Mutations in a minibinder directed at an ester cyclase

The target is an ester cyclase from Pseudomonadota.

Target sequence: MTGADLPTLYRSYIACLNARDWANLDSFVHAEAHHNGRRIGLAGYRAMLEKDCEEIPDLHFDIRLLVCDPPRIASRLQFDCSPKGTFLGLPVNGRKVSFAENVFYEFRDERIASVWSVIDKAAIEAQLVGDSSNSAAPEQARQSP

Starting binder sequence: VDEKLIERLKKKFKELLEGYSEEFREKVLDLLEKKFEKAKSNEDLKDAAGYVFYRYFDDEDFDDFEYN

Predicted starting complex, target first:
């Protein structure tokens, strides 16, 4: 993969995510993909995305900054969406929140082999604090006793 | 397909699901079983377990979970 082609591949990957085209995810994600240091593979990668989209039906990946140094990409993604319940341990509960994710990718064989991701949870929390001065939504927890 | 691996993975999920509602436990284990039925290799079994784990749990919540 040449440096001229990698940004185009990445934008196609983001388009794939925004289209919810999970059947074609194997075109962009390596079978042995790692996420934040853990091998999750293509199956785990798809499962995480499916879970995210179920929990955040209006999830949309918007590239705001893209830096390419093959075989690596750094991307800043913007989200303006309404998680239905708890998100990152925060009781969002359907409120619209705005936050960024900074992501580093390493590609191998024209596919994402490693992802290092940081979501700006503090920005979400600050928005909820401002809203909670008017009312508090009940926190929805994961299924646990 | 390796039956010993299947039983080991099922046991790990049953342990992971301790304290969850019976309804949630049945949902997760049913999906796991369906995925195992389609598996043709040990790699398929591990992929199935990984999928079910990441579909329902956050890795931050269960950092010590091992499914292989």
């Amino acid at each position: 993969m040449t440096g001229a082609d990698l940004p185009t591949l990445y934008r196609s990957y983001i388009a794939c995510l925004n289209a919810r085209d999970w059947a074609n995810l194997d075109s962009f994600v390596h079978a042995e993909a790692h996420h934040n240091g853990r091998r999750i593979g293509l199956a785990g990668y798809r499962a995480m995305l499916e879970k995210d989209c179920e929990e955040i039906p209006d999830l949309h990946f918007d590239i705001r900054l893209l830096v390419c140094d093959p075989p690596r990409i750094a991307s800043r993604l913007q989200f303006d969406c309404s998680p239905k319940g708890t998100f990152l341990g925060l009781p969002v509960n359907g409120r619209k929140v705005s936050f960024a994710e900074n992501v580093f990718y390493e590609f191998r064989d024209e596919r994402i082999a490693s992802v290092w991701s940081v979501i700006d949870k503090a920005a979400i929390e600050a928005q909820l604090v401002g809203d909670s001065s008017n009312s508090a939504a009940p926190e929805q927890a994961r299924q646990s006793p | 397909v390796d039956e010993k691996l299947i039983e080991r993975l099922k046991k790990k999920f049953k342990e992971l699901l301790e304290g969850y509602s019976e309804e949630f436990r049945e949902k997760v284990l049913d999906l796991l079983e369906k995925k195992f039925e389609k598996a043709k290799s040990n790699e398929d079994l591990k992929d199935a377990a990984g999928y079910v784990f990441y579909r329902y749990f956050d890795d931050e919540d269960f950092d010590d979970f091992e499914y292989n």

All structures and effects on binding described here are computed predictions, and none comes from a laboratory measurement.

1. With Tyr54→Glu, the predicted association of the binder with the target deteriorates sharply. In the starting design, Tyr54 of binder helix 3 rests against target Ile40, Gly44 and Met48, whereas the variant cannot be placed reliably on the target. A short, charged side chain probably suits this nonpolar patch much less than an aromatic ring does. The starting design remains the parent sequence, the best so far and the basis for the next trial.

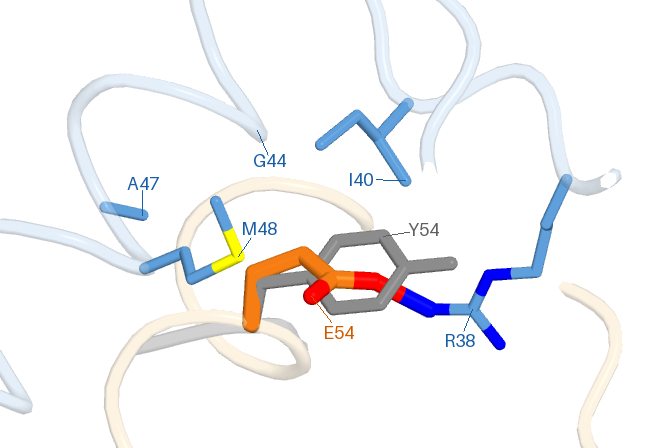
Tyr54→Glu is shown with target Arg38, Ile40, Gly44, Ala47 and Met48, with the old side chain in gray, the new one in orange and target residues in blue. In every panel, a dashed line is a polar contact in that particular model; only those that persist from model to model count as bonds in the text.

2. The binder with Tyr20→Phe is expected to bind about as avidly as the parent sequence. Binder Tyr20 lies in a loop and has no persistent target contact. Phenylalanine, which lacks the hydroxyl, leans against target Arg142, but this contact brings no evident benefit and the mutation is not kept.

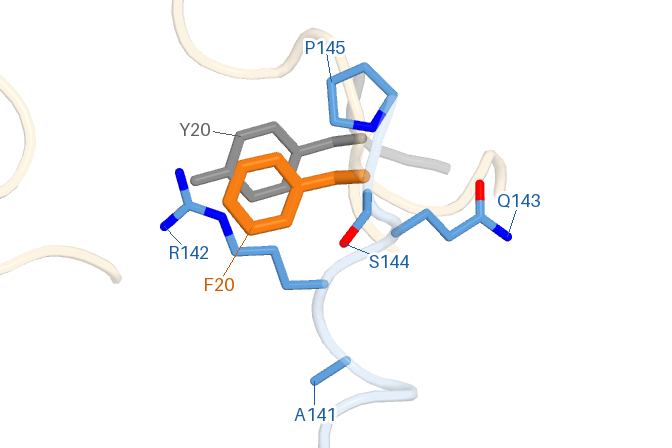
Tyr20→Phe is shown with the target segment from Ala141 to Pro145.

3. If Asp58→Glu is introduced, the parent sequence is predicted to be by far the better binder. Asp58, in the loop after binder helix 3, forms a salt bridge with target Lys51, while the variant has no well-defined bound arrangement. Because the charge is conserved, the added side-chain length may be poorly accommodated in this loop. Asp58 stays.

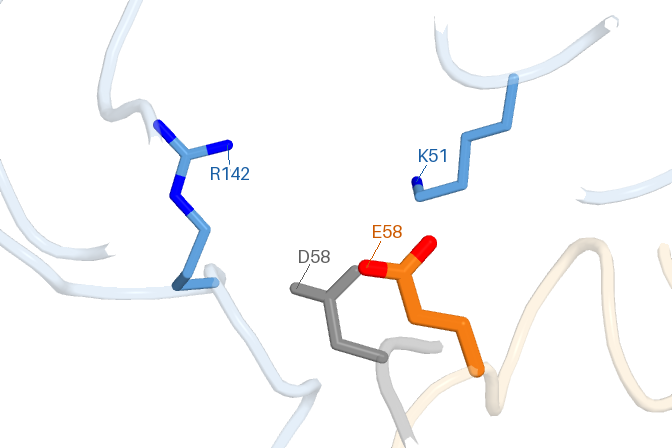
Asp58→Glu is shown with target Lys51 and Arg142.

4. With Lys10→Arg/Phe62→Tyr, the modelled association improves. Position 10 of binder helix 1 makes no lasting target contact with either side chain. Phe62 of helix 4 also makes none, but Tyr62 lies against target Arg38, where a ring bearing a polar hydroxyl may suit the flat, charged guanidinium group. This points to position 62, although neither mutation is tested alone. Both enter the parent sequence.

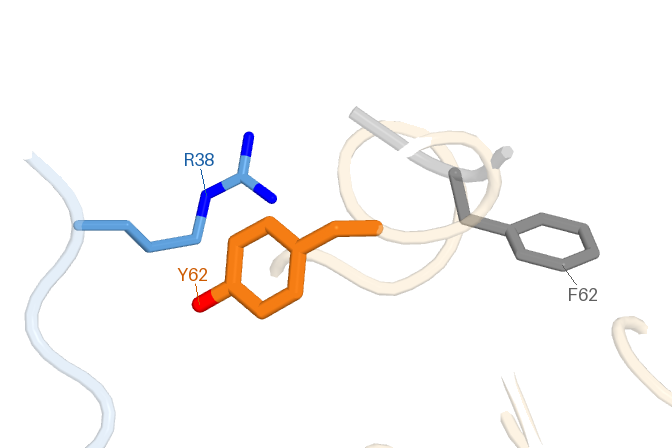
Phe62→Tyr is shown with target Arg38.

5. The binder with Lys14→Arg/Asp64→Ile is expected to bind less avidly than the parent sequence. Neither position, in helices 1 and 4 respectively, engages the target before or after. Around target Arg38, however, the binder loses the backbone hydrogen bond of Asp59, the packing of Tyr62 and the salt bridge of Asp63, while gaining a backbone hydrogen bond from Glu60. An indirect disturbance near helix 4 is plausible, and the pair is discarded.

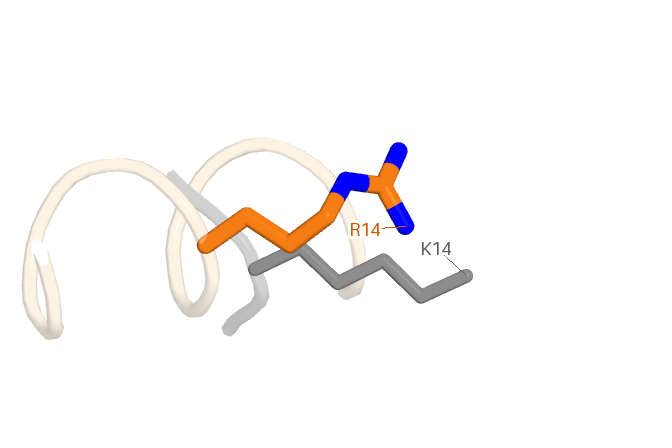
Lys14→Arg is shown, with no target residue near enough to draw.

6. If Tyr51→Glu is made, the parent sequence is predicted to remain much the stronger binder. Tyr51 of binder helix 3 covers target Ala43, Ala47 and Glu50 and hydrogen-bonds to that glutamate. The variant finds no dependable position on the target. Glutamate probably fails to cover the small alanine side chains and also brings a negative charge toward target Glu50. Tyr51 is retained.

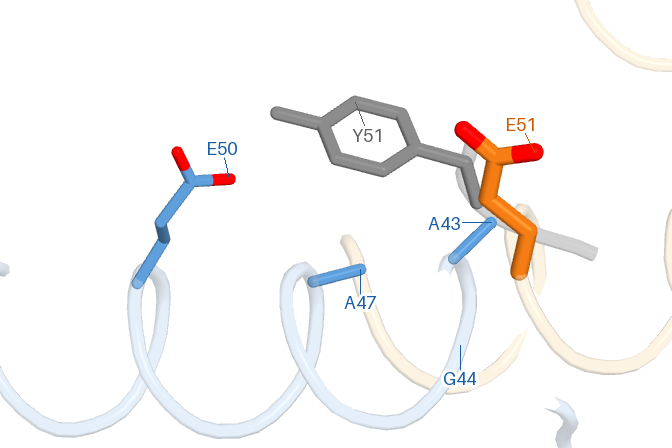
Tyr51→Glu is shown with target Ala43, Gly44, Ala47 and Glu50.

7. With Leu31→Lys/Gly50→Leu, the computed association strengthens. Position 31 of binder helix 2 stays out of the interface. In helix 3, Gly50 only grazes target Gly44, whereas Leu50 lightly reaches target Arg39, Ile40 and Gly44, and binder Asp47 now settles against target Ala43. Leucine may fill space that glycine leaves empty, but its effect is not separated from that of Lys31. Both mutations are carried forward.

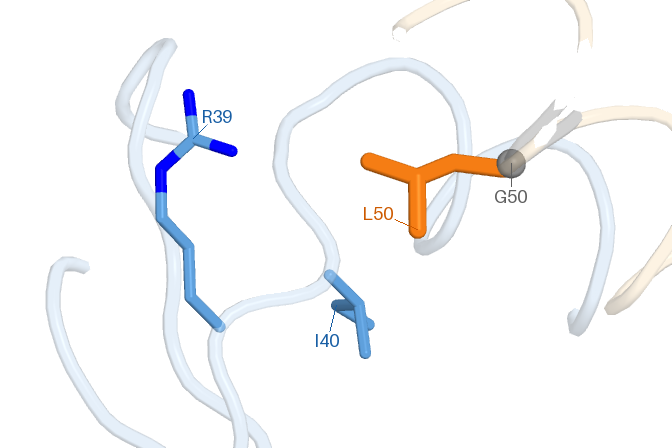
Gly50→Leu is shown with target Arg39 and Ile40.

8. The binder with Arg55→Pro/Asp58→Ser is expected to bind far less avidly than the parent sequence. Arg55 of binder helix 3 lies along target Ala47 and Glu50 and forms a salt bridge with target Glu54, while binder Asp58 pairs with target Lys51. No reliable complex emerges for the variant. Both charges are removed and proline may distort the helix, so the cause cannot be narrowed to one mutation. Neither is kept.

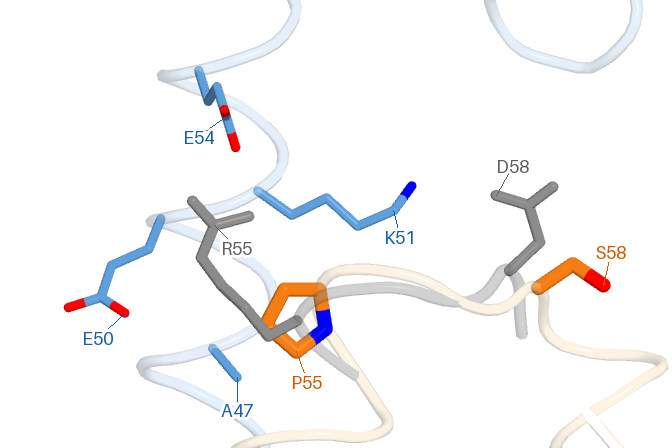
Arg55→Pro/Asp58→Ser is shown overlaid on the pose of the parent sequence, with target Ala47, Glu50, Lys51 and Glu54.

9. If Glu15→Lys is introduced, the variant is predicted to roughly match the parent sequence as a binder. Neither side chain at this helix 1 position has a sustained contact with the target, which probably explains why the charge reversal is tolerated. The parent sequence is unchanged.

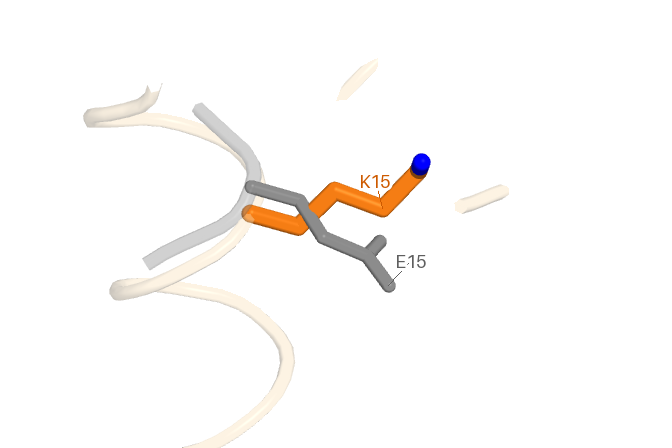
Glu15→Lys is shown, with no target residue within drawing range.

10. With Tyr54→Met/Tyr62→Glu, the modelled association weakens greatly. Binder Met54 keeps the contact with target Met48 but not those with Ile40 and Gly44, and binder Glu62 only brushes target Arg38 despite their opposite charges. The binder shifts, losing the packing of its Asp47 against target Ala43 and of its Tyr51 against target Glu50, along with the backbone hydrogen bond between its Asp59 and target Arg38. Flexible side chains appear not to replace the broad surface of the rings, although the share of each mutation is unknown. Both tyrosines stay.

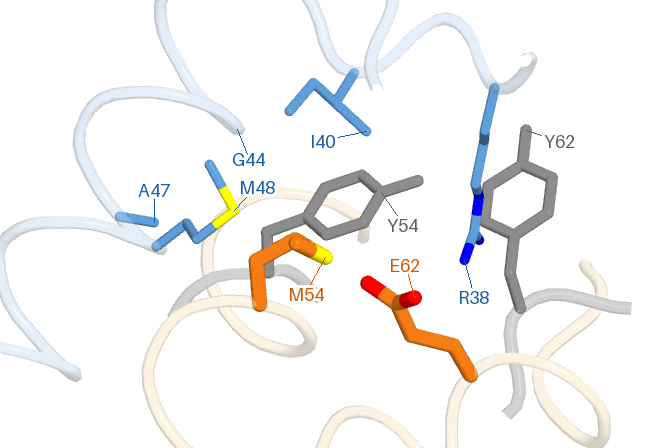
Tyr54→Met/Tyr62→Glu is shown with target Arg38, Ile40, Gly44, Ala47 and Met48.

11. The binder with Leu50→Tyr/Arg55→Tyr is expected to bind less avidly than the parent sequence. Binder Tyr50 sits more fully against target Arg39 and Ile40 than leucine does, and binder Tyr55 covers target Ala47, Glu50 and Lys51. However, the salt bridge from position 55 to target Glu54 disappears, as does that between binder Asp63 and target Arg38. The added packing apparently does not make up for the lost charge pairs, and the mutations are dropped.

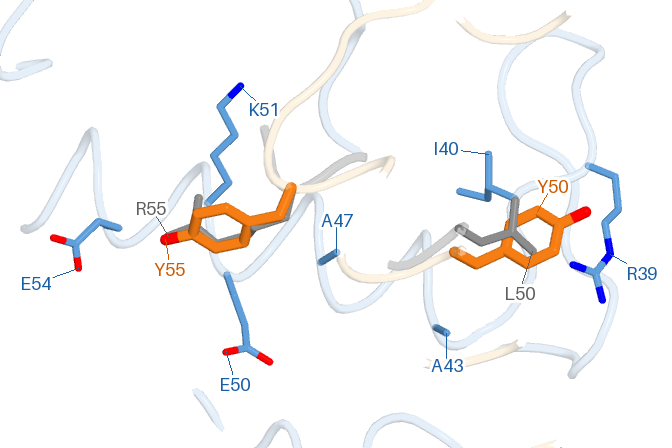
Leu50→Tyr/Arg55→Tyr is shown with target Arg39, Ile40, Ala43, Ala47, Glu50, Lys51 and Glu54.

12. If Asp47→Met/Arg55→Gln is made, the parent sequence is predicted to be the better binder by a wide margin. In binder helix 3, Asp47 meets target Ala43, and Arg55 contacts target Ala47 and Glu50 while pairing with target Glu54. The placement of the variant is too uncertain to assign contacts. Loss of the positive charge would fit trials 8 and 11, but Arg55 is never replaced alone and Met47 may contribute. The pair is not adopted.

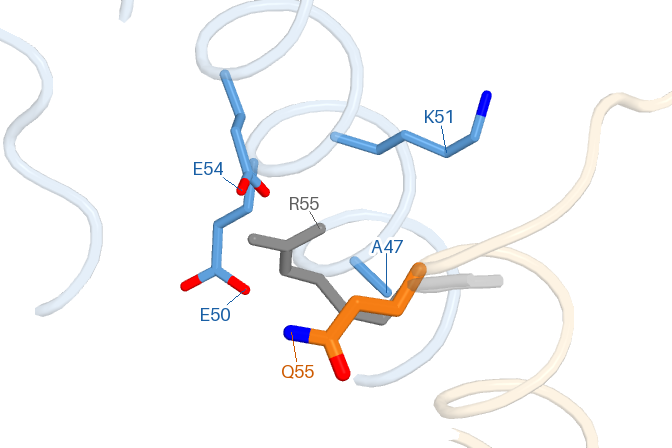
Arg55→Gln is shown with target Ala47, Glu50, Lys51 and Glu54.

13. With Asp58→Thr/Tyr62→Arg, the predicted association holds at about the same level. Binder Thr58 has only a glancing contact with target Lys51 in place of the salt bridge. Binder Arg62 still lies against target Arg38 despite their like charges, and binder Asp59 loses its backbone hydrogen bond and salt bridge to that residue. These contacts do not explain the neutral outcome, which suggests that neither the charge at 58 nor the ring at 62 is indispensable. The parent sequence stands.

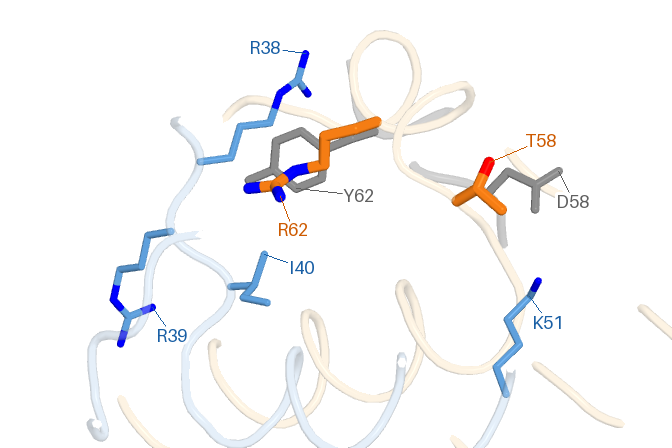
Asp58→Thr/Tyr62→Arg is shown with target Arg38, Arg39, Ile40 and Lys51.

14. The binder with Lys46→Glu is expected to bind more avidly than the parent sequence. Position 46 of helix 3 has no stable target contact in either form, yet the binder changes position. Its Arg55 gains packing against target Lys51, its Asp58 approaches the like-charged target Glu55, and its Asp59 loses the backbone hydrogen bond and salt bridge to target Arg38. These mixed changes do not clearly account for the gain, though longer-range attraction to target Arg38 and Arg39 is possible. Glu46 joins the parent sequence.

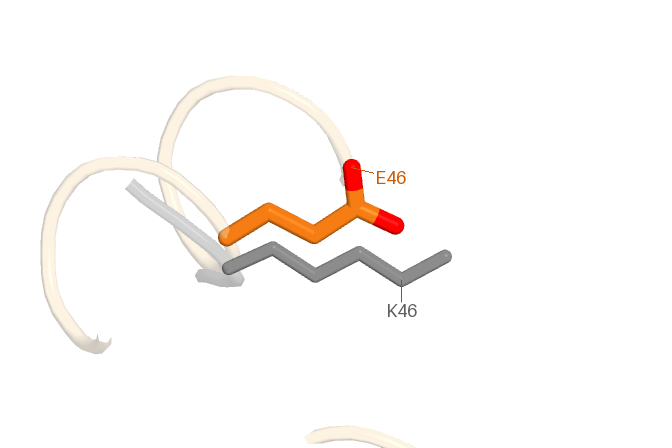
Lys46→Glu is shown, with no target residue close enough to include.

15. If Tyr51→Glu is applied to the updated parent sequence, that sequence is predicted to remain far the better binder. Binder Glu51 touches only target Ala43, giving up the contacts with target Ala47 and Glu50, including the hydrogen bond. The binder moves, and packing is lost between its Asp47, Tyr54 and Arg55 and target Ala43, Gly44 and Glu50, respectively. New salt bridges link binder Glu43 and Asp47 to target Arg39, and binder Asp59 to target Arg38, but evidently do not compensate. As in trial 6, the ring appears to seat helix 3, and Tyr51 is kept.

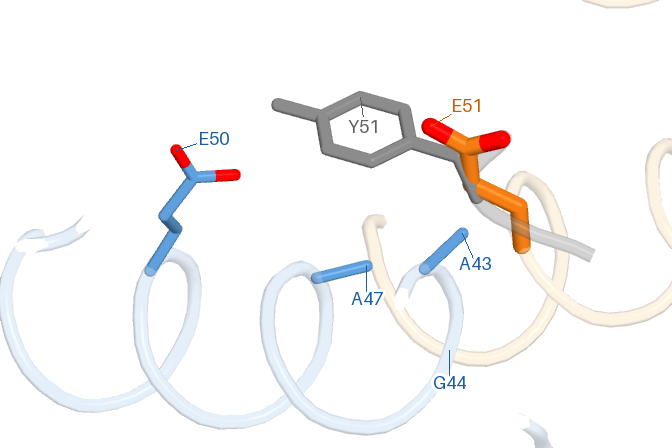
Tyr51→Glu is shown beside target Ala43, Gly44, Ala47 and Glu50.

16. With Glu37→Lys, the computed association is essentially unchanged. This position in binder helix 2 forms no regular target contact with either charge, consistent with a tolerant site outside the interface. The mutation is not carried forward.

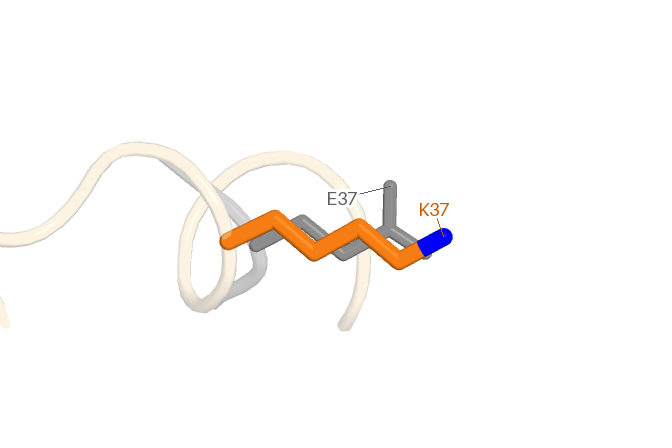
Glu37→Lys is shown, with no target residue near enough to appear.

The best design is that of trial 14, which carries Lys10→Arg/Leu31→Lys/Lys46→Glu/Gly50→Leu/Phe62→Tyr. It is predicted to bind far better than the starting design, and its interface is modelled with confidence.

Final binder sequence: VDEKLIERLRKKFKELLEGYSEEFREKVLDKLEKKFEKAKSNEDLEDAALYVFYRYFDDEDYDDFEYN

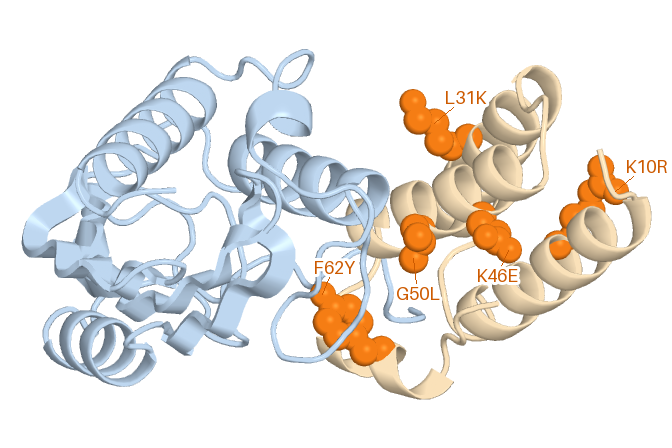
The whole final complex is shown with the target in pale blue, the binder in pale orange and side chains that differ from the start as orange spheres.

The predictions favor a binder that lays helix 3 across target Ile40 and the helical surface from Ala43 to Glu54. Tyrosine is favored at binder position 51, covering target Ala43 and Ala47 and hydrogen-bonding to Glu50, and at binder position 54, covering target Ile40, Gly44 and Met48. Paired mutations suggest, less firmly, leucine at binder position 50 beside target Ile40, aspartate at 47 against target Ala43, and arginine at 55 to pair with target Glu54. Glutamate is preferred to lysine at binder position 46, even without a direct contact.

Beyond helix 3, the best model pairs binder Asp58 with target Lys51, holds target Arg38 through the packing and backbone hydrogen bond of binder Tyr62 and the salt bridge of binder Asp63, and sets binder Tyr67 against target Arg39 with a hydrogen bond to its backbone. Threonine at binder position 58 and arginine at 62 are tolerated together. The predictions disfavor glutamate at binder positions 51, 54 and 58, as well as every tested combination that removes Arg55 or Tyr54, while charge reversals at positions 15 and 37 make little difference.